Antibody substitutions against 4-hydroxybenzoyl-CoA thioesterase

The target is 4-hydroxybenzoyl-CoA thioesterase from Streptomyces: MTRTFDIELVATTGDTNMVGNVYFATFIKWQGLCRELCLAKHAPSFLQRLDGDISALTESTSCKYLDELWVGDRVSVRMSIPWIRLHLMPLKFAYFRIDENGEKLVAQGEQMIACMRRNGREFQPGPWPAEMLALGEYMGSDIRRAFTT

The starting antibody Fv, with each chain numbered sequentially: VH: QVQLLESGGKLVKPGGSLRLSCAASGFAFSNADMIWIRQAPGKGLEWISYISRDSDEIIYADSLMGRFTISRDNAKNSLYLQMNSLRTEDTAVYYCARALILEGDDSDYSLLIFHWGQGTLVTVSS VL: DIVMTQSPLSLPVTPGEPASISCRSSQSVGSIRGLYFLEWYLQKPGQSPQLLIYLNTFPYSGVPDRFSGSGSGTDFTLKISRVEAEDAGVYYCMQFKKYPITFGGGTKVEIK

The two are predicted to dock like this:
């Protein structure tokens, strides 16, 4: 069963440009918030390992803007994990504007994050730990090829 | 926070039947692959059976010779082992365990086991 | 079936000293990418087994730094750099390369 992890926000004046629409970089900030809240709720033991024997590197992030958001808008940011393989984990994001009448997709985002494992004083790419595979299991992600190509 | 609690272990006579249950909590059971493993008194660990999250893949150890049936009820977060034609050699602590089914390089299936239950003792004797 | 052979069967250790446990597989448990489908478990007295190391070298969450796995091909080792009292128990290796998954016979670590 595929799941998303969702957060709800209200756009503030600090999120907007001079015209009043949400600044494009704020969408990326919301990706970071969404993934960190997901880890805090569903994989807190992984968070406790970060900057010890494991680090997570954000290799890329992107956002496609389909419609505007304005100050005061209610926004639902919904994250999913399509698959986990070796050191790689893509994240997908969907942004919905919410009002009394329903919801509208206003943006789509993506990240690629990489698991880095301590080897002496340096980190090298390595497989995601079992607790992150368990998160993928919860999200309904494709994890069966976690140790293959 | 993950808990796996086996129940149903008891003394039975050879040739008897017994059903073990495993109650799961603290994780998305319906998305988890599950196994049974046993440990005879004073002996090592022996894998018994595997069931995929949707019950479309079920594998038994050859030593069971068709006497055991694994099943699950995802609505009740429960795993079961129906044991028939019990023998004295089946005396063991039975563990359920949470596993992840993974593919190997050569398309073989493999399992990563990372959460074990507490075990339930089955004794088969006259 | 892949046979897993552990040695020694019993390992008395003085607290603070290192310990080393060997596991040998009858066939390769390696992948093309150099990962080894091998796990190490600790079963403390009166408890169920606990995962220590997976894929030969990766510690599970919460496992102390003193535990490390190594080896290649068919020859693998679990090392404890400085044994502590809570490390007592039976250590098992397990391969998960092929069905049936199989365990080593166990190594009992005793604290002197």
């Amino acid at each position: 069963m595929t799941r998303t992890f969702d957060i709800e926000l209200v756009a503030t004046t600090g999120d907007t440009n001079m015209v009043g629409n949400v600044y494009f970089a704020t969408f990326i900030k919301w990706q970071g918030l969404c993934r960190e809240l997901c880890l805090a709720k569903h994989a807190p033991s992984f968070l406790q390992r970060l900057d010890g024997d494991i680090s997570a590197l954000t290799e890329s992030t992107s956002c496609k803007y389909l419609d505007e958001l304005w100050v005061g808008d209610r926004v639902s940011v919904r994250m999913s994990i399509p698959w986990i393989r070796l050191h790689l984990m893509p994240l997908k994001f969907a942004y919905f504007r919410i009002d009394e009448n329903g919801e509208k997709l206003v943006a789509q985002g993506e990240q690629m994050i990489a698991c880095m494992r301590r080897n002496g004083r340096e980190f090298q790419p390595g497989p995601w730990p079992a607790e992150m595979l368990a998160l993928g299991e919860y999200m309904g992600s494709d994890i069966r090829r976690a140790f293959t190509t | 926070q993950v808990q796996l609690l086996e129940s149903g272990g008891k003394l039975v006579k050879p040739g008897g039947s017994l059903r073990l249950s495993c109650a799961a909590s603290g994780f998305a059971f319906s998305n988890a692959d599950m196994i049974w493993i046993r440990q005879a008194p004073g002996k090592g660990l022996e894998w018994i059976s595997y069931i995929s999250r949707d019950s479309d893949e079920i594998i038994y150890a050859d030593s069971l010779m068709g006497r055991f049936t694994i099943s699950r009820d995802n609505a009740k977060n429960s795993l079961y082992l129906q044991m028939n034609s019990l023998r004295t050699e089946d005396t063991a602590v039975y563990y359920c365990a949470r596993a992840l089914i993974l593919e190997g390089d050569d398309s073989d299936y493999s399992l990563l086991i990372f959460h074990w239950g507490q075990g339930t003792l089955v004794t088969v004797s006259s | 079936d892949i046979v897993m052979t552990q040695s020694p069967l019993s390992l008395p250790v003085t607290p603070g000293e290192p310990a080393s446990i060997s596991c040998r597989s009858s066939q390769s448990v390696g992948s093309i990418r150099g990962l080894y489908f091998l796990e190490w478990y600790l079963q403390k007295p009166g408890q169920s087994p606990q995962l220590l190391i997976y894929l030969n070298t990766f510690p599970y969450s919460g496992v102390p730094d003193r535990f490390s796995g190594s080896g290649s091909g068919t020859d693998f080792t679990l090392k404890i750099s400085r044994v502590e009292a809570e490390d007592a128990g039976v250590y098992y290796c397990m391969q998960f390369k092929k069905y049936p998954i199989t365990f080593g016979g166990g190594t009992k670590v005793e604290i002197k």

All structures and outcomes here are computed predictions, untested by experiment.

1. Problem: Light-chain Phe96 rests against target Phe147. What does changing Phe96 to Gln do? Solution: The mutant underperforms the starting design in silico and is dropped. It has no reliably modelled pose, but a polar amide is probably a poor replacement for an aromatic ring beside target Phe147.

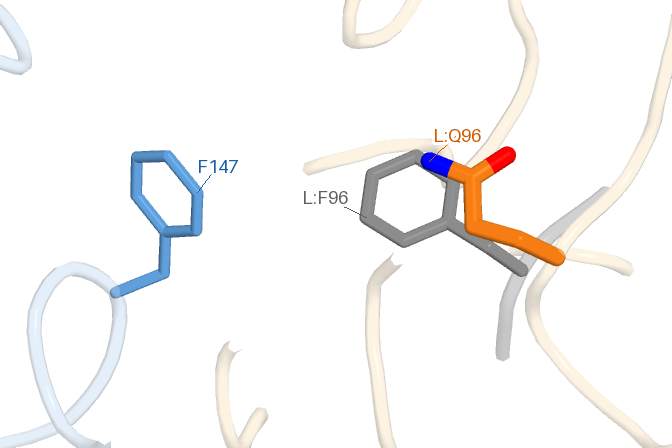
Light-chain Phe96 to Gln beside target Phe147, with the old side chain gray, the new one orange and the target blue. Each close-up shows one of several predicted models, with close polar atoms joined by dashes; some don't hold up in repeat predictions, and the text doesn't count them.

2. Problem: Heavy-chain Asp105 grazes target Phe147 and Thr148, and light-chain Phe37 lies against Phe147. How do Asp105 to His and Phe37 to Tyr fare together? Solution: They are expected to reduce affinity greatly, and neither is kept. The binding geometry becomes uncertain. Losing a negative charge or adding a hydroxyl near target Phe147 could be responsible, but the effects cannot be separated.

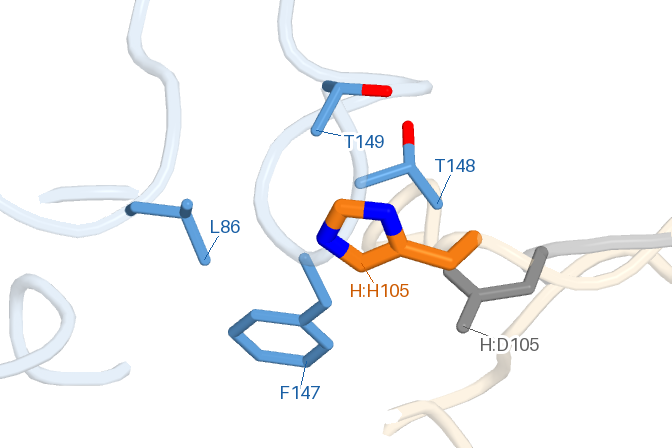
Heavy-chain Asp105 to His, overlaid on the earlier pose, with target Leu86, Phe147, Thr148 and Thr149.

3. Problem: Heavy-chain Arg98 forms a salt bridge with target Glu137. Light-chain Leu35 brushes target Leu86 and Phe147, and light-chain Phe96 meets Phe147. What follows from Arg98 to Leu, Leu35 to Pro and Phe96 to Ser? Solution: This mutant underperforms in silico, so the starting design stays. Its contacts cannot be assigned with confidence. The missing charge pair, the lost ring and proline's constraint on the loop may each contribute.

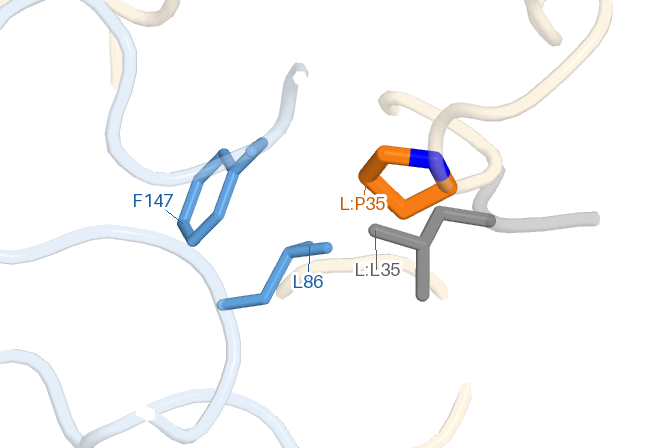
Light-chain Leu35 to Pro, overlaid on the earlier pose, with target Leu86 and Phe147.

4. Problem: Heavy-chain Leu100, in CDR-H3, sits against Leu133 and Glu137 on a helical part of the target. What is the effect of Leu100 to Phe? Solution: The substitution is expected to enhance affinity and gives the best design so far. The ring keeps those contacts and also reaches target Ala130, Ala134 and Ile143, while heavy-chain Asp105 gains a hydrogen bond to target Thr148. The larger side chain probably covers this mostly nonpolar patch more fully.

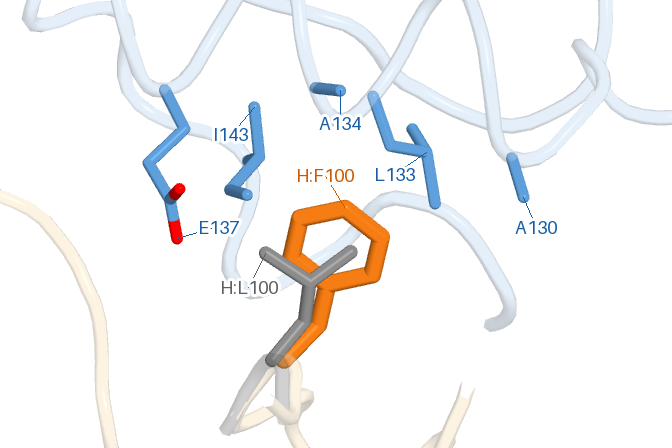
Heavy-chain Leu100 to Phe among target Ala130, Leu133, Ala134, Glu137 and Ile143.

5. Problem: Heavy-chain Phe100 now covers that patch, and light-chain Ser61 touches target Glu131. What happens with Phe100 to Tyr and Ser61 to Trp? Solution: The pair heavily underperforms the best design so far in silico and is discarded. No dependable pose emerges. The patch may resist burying a hydroxyl, or tryptophan may be too bulky for serine's place.

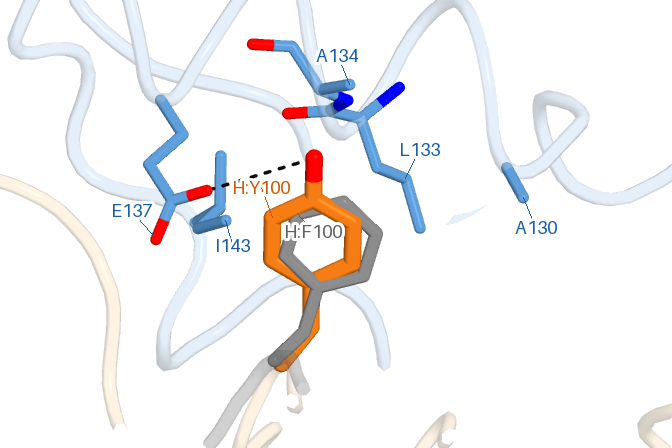
Heavy-chain Phe100 to Tyr among target Ala130, Leu133, Ala134, Glu137 and Ile143.

6. Problem: Heavy-chain Asn31 hydrogen-bonds to the target backbone at Met1, Glu137 and Tyr138, and light-chain Phe37 contacts target Phe147. Light-chain Tyr54, in the framework, lies on target Pro129 and hydrogen-bonds to Arg117 and the Ala130 backbone. What comes of Asn31 to Thr, Phe37 to Leu and Tyr54 to Phe? Solution: Together they are expected to reduce affinity sharply, and all are dropped. The antibody's placement is unclear. Each substitution removes something plausibly useful (an amide, a ring and a hydroxyl), so none can be blamed alone.

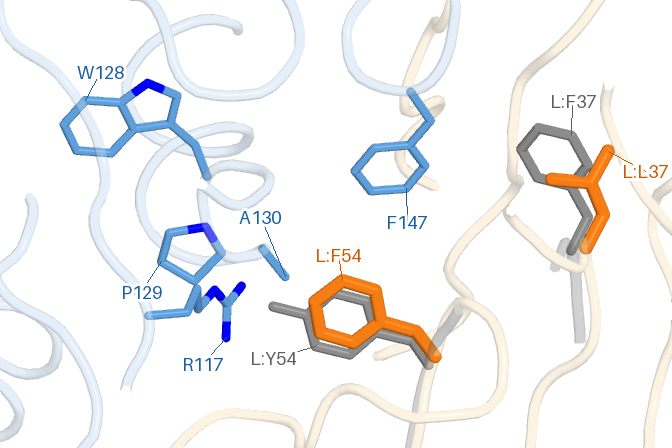
Light-chain Tyr54 to Phe and Phe37 to Leu, overlaid on the earlier pose, with target Arg117, Trp128, Pro129, Ala130 and Phe147.

7. Problem: Heavy-chain Arg98 pairs with target Glu137. What does Arg98 to Glu do alone? Solution: In silico it underperforms by a wide margin, so arginine stays. Although no trustworthy pose is available, the likely cause is that the salt bridge gives way to repulsion between carboxylates. This fits the earlier loss by the mutant carrying leucine here.

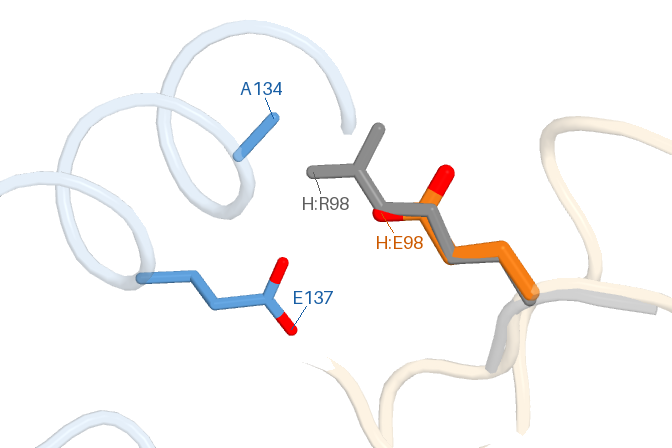
Heavy-chain Arg98 to Glu, overlaid on the earlier pose, with target Ala134 and Glu137.

8. Problem: Heavy-chain Asn31 bonds to the target backbone, and heavy-chain Leu102 lies against target Arg144 and Phe147. How do Asn31 to Tyr and Leu102 to Phe perform? Solution: The mutant underperforms in silico and is set aside. Tyr31 trades the backbone bonds for a hydrogen bond to target Arg3, and Phe102 adds contacts with target Leu133, Ile143 and Ala146. However, heavy-chain Glu103 stops packing against target Arg144, and heavy-chain Asp105 loses its bond to target Thr148. The added bulk may shift CDR-H3 enough to outweigh the new contacts.

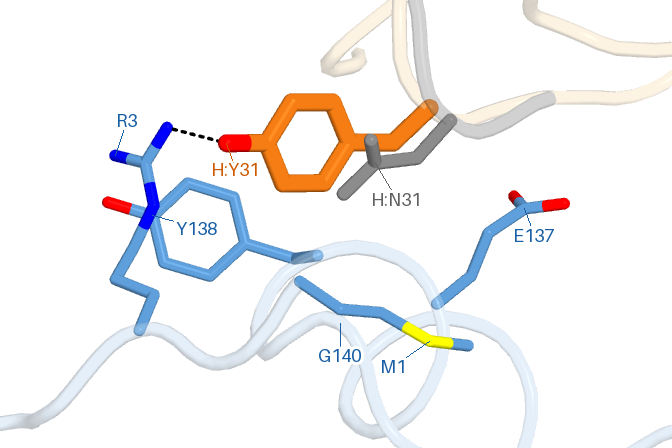
Heavy-chain Asn31 to Tyr with target Met1, Arg3, Glu137, Tyr138 and Gly140.

9. Problem: Neither heavy-chain Tyr109 nor light-chain Ser31 touches the target consistently. What do Tyr109 to Ile and Ser31 to Asn bring? Solution: The mutant outperforms the best design so far in silico, and both substitutions carry forward. Light-chain Asn31 hydrogen-bonds to the backbone of target Phe147, Ile109 makes no lasting contact, and heavy-chain Asp105 releases target Thr148. Asparagine's longer reach may explain the gain, though Ile109 could act through loop shape.

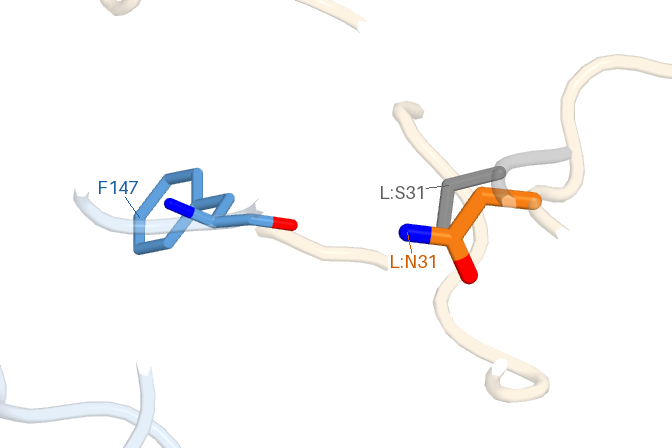
Light-chain Ser31 to Asn beside target Phe147.

10. Problem: Heavy-chain Ala28 skims target Arg3 and Tyr138, while light-chain Phe37 rests on target Phe147. What results from Ala28 to Tyr and Phe37 to Tyr? Solution: They are expected to reduce affinity and are not kept. Both tyrosines retain the old contacts. Light-chain Tyr54 loses its bond to the backbone of target Ala130, while the backbone of light-chain Pro59 gains one to target Arg49. These shifts do not clearly explain the result.

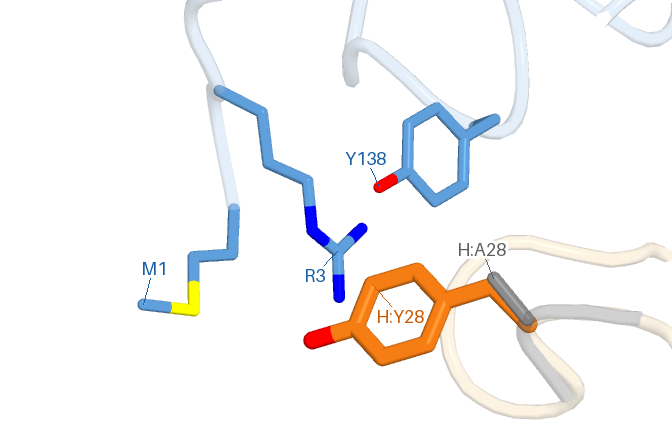
Heavy-chain Ala28 to Tyr near target Met1, Arg3 and Tyr138.

11. Problem: Light-chain Phe58 lies against target Arg117 and Pro127, and light-chain Lys97 has no stable target contact. What about Phe58 to Tyr with Lys97 to Ser? Solution: The combination underperforms in silico and is dropped. Tyr58 keeps the same partners, and Ser97 finds none. Heavy-chain Leu102 loses contact with target Arg144, although heavy-chain Phe114 now meets target Ala130 and light-chain Ile32 meets target Phe147. The cost may therefore be indirect.

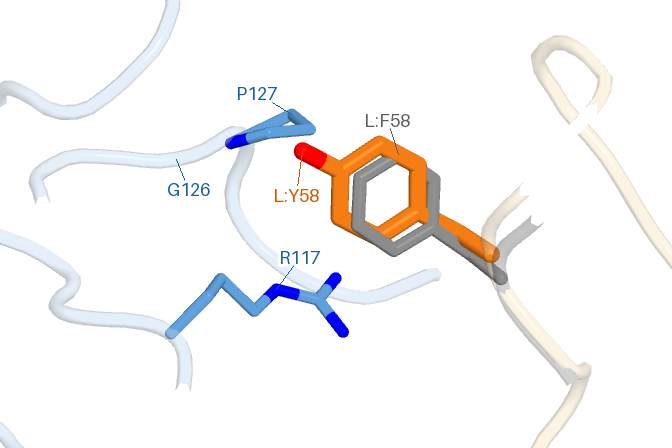
Light-chain Phe58 to Tyr with target Arg117, Gly126 and Pro127.

12. Problem: In the light chain, Arg33 contacts target Leu86 and Thr149, Tyr60 contacts target Ala130, and Tyr99 has no consistent target partner. How does a mutant with Arg33 to Glu, Tyr60 to Phe and Tyr99 to Ile compare? Solution: It outperforms in silico and becomes the best design so far. Glu33 keeps its packing and adds a hydrogen bond to target Thr149, Phe60 only grazes target Arg49 and Ala130, and Ile99 makes no steady contact. Heavy-chain Phe114 settles against target Ala130 and Ala134. These gains may outweigh two apparent costs: heavy-chain Asn31 loses its bonds to the target backbone, and heavy-chain Asp33 nears the like-charged target Glu137. No single substitution can take the credit.

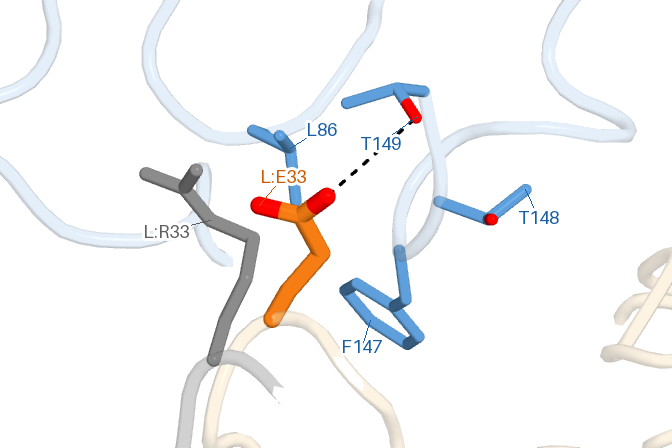
Light-chain Arg33 to Glu with target Leu86, Phe147, Thr148 and Thr149.

13. Problem: Heavy-chain Gly104 has no regular target contact, and light-chain Phe58 still meets target Arg117 and Pro127. What if Gly104 to Asn accompanies Phe58 to Tyr? Solution: This pairing is expected to enhance affinity and is kept. Asn104 brushes target Thr148, Tyr58 holds the same contacts, and light-chain Glu33 stops packing against target Thr149. The contacts explain little. Since Tyr58 also appears in a losing mutant, Asn104 may help by restraining CDR-H3, but its effect is not isolated.

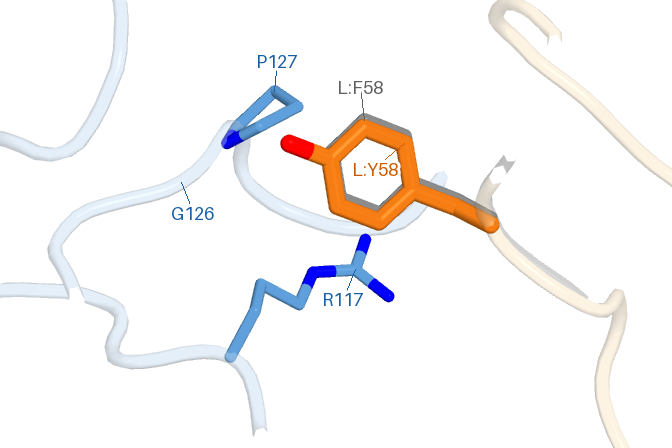
Light-chain Phe58 to Tyr beside target Arg117, Gly126 and Pro127.

14. Problem: Heavy-chain Ala28 lightly touches target Tyr138, the backbone of light-chain Pro59 bonds to target Arg49, and light-chain Lys97 lacks a steady target partner. What do Ala28 to Tyr, Pro59 to Arg and Lys97 to Ser do? Solution: The mutant underperforms in silico and is discarded. Tyr28 rests against target Arg3, Arg59 preserves the backbone bond, and Ser97 gains no partner. Light-chain Tyr54 shifts its bond from the backbone of target Trp128 to that of Ala130, and contacts with target Thr148 and Thr149 return. None of this clearly explains the loss, though giving up proline's rigidity or adding positive charge near target Arg49 might.

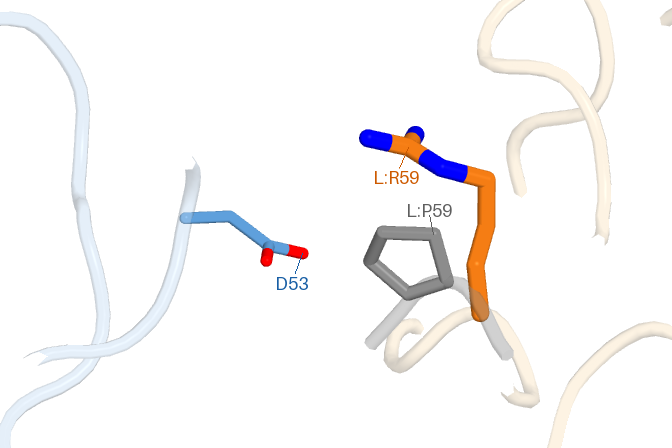
Light-chain Pro59 to Arg near target Asp53.

Mutant 13 is the best overall and far outperforms the starting design in silico. Its heavy chain carries Leu100 to Phe, Gly104 to Asn and Tyr109 to Ile. Its light chain carries Ser31 to Asn, Arg33 to Glu, Phe58 to Tyr, Tyr60 to Phe and Tyr99 to Ile.

Its sequence: VH: QVQLLESGGKLVKPGGSLRLSCAASGFAFSNADMIWIRQAPGKGLEWISYISRDSDEIIYADSLMGRFTISRDNAKNSLYLQMNSLRTEDTAVYYCARAFILENDDSDISLLIFHWGQGTLVTVSS VL: DIVMTQSPLSLPVTPGEPASISCRSSQSVGNIEGLYFLEWYLQKPGQSPQLLIYLNTYPFSGVPDRFSGSGSGTDFTLKISRVEAEDAGVYYCMQFKKIPITFGGGTKVEIK

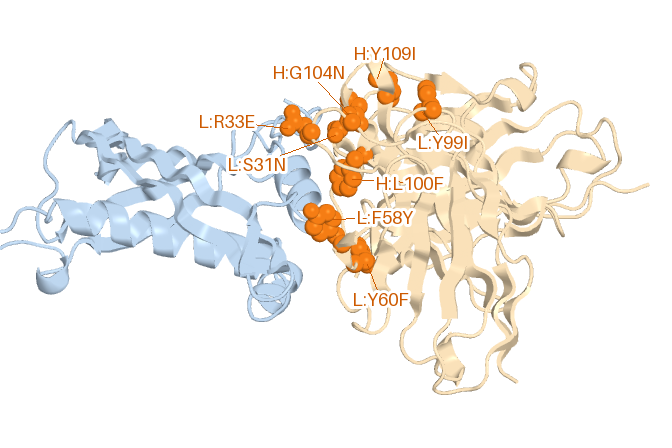
The whole final complex, with the target pale blue, the antibody pale orange and the substituted side chains as orange spheres.

The predictions favor a binder that holds both the target's helical surface around Glu137 and its C-terminal loop. At the helical surface, they favor a positive charge at heavy-chain position 98 and a nonpolar ring at position 100, the only improvement traced to a single substitution. At the loop, target Phe147 is surrounded by heavy-chain Leu102 and Leu112 and light-chain Leu35, Phe37, Tyr54, Leu55 and Phe96, suggesting a need for hydrophobic and aromatic side chains.

Polar contacts complete the modelled interface. Heavy-chain Glu57 and Glu103 pair with target Arg144 and Arg145, while light-chain Asn31 and Glu33 hydrogen-bond to the target's Phe147 backbone and Thr149, respectively.

The predictions most clearly disfavor glutamate at heavy-chain position 98 and glutamine at light-chain position 96. Replacing light-chain Phe37 or Lys97, or heavy-chain Ala28 or Asn31, also accompanies losses, though only in combination with other substitutions.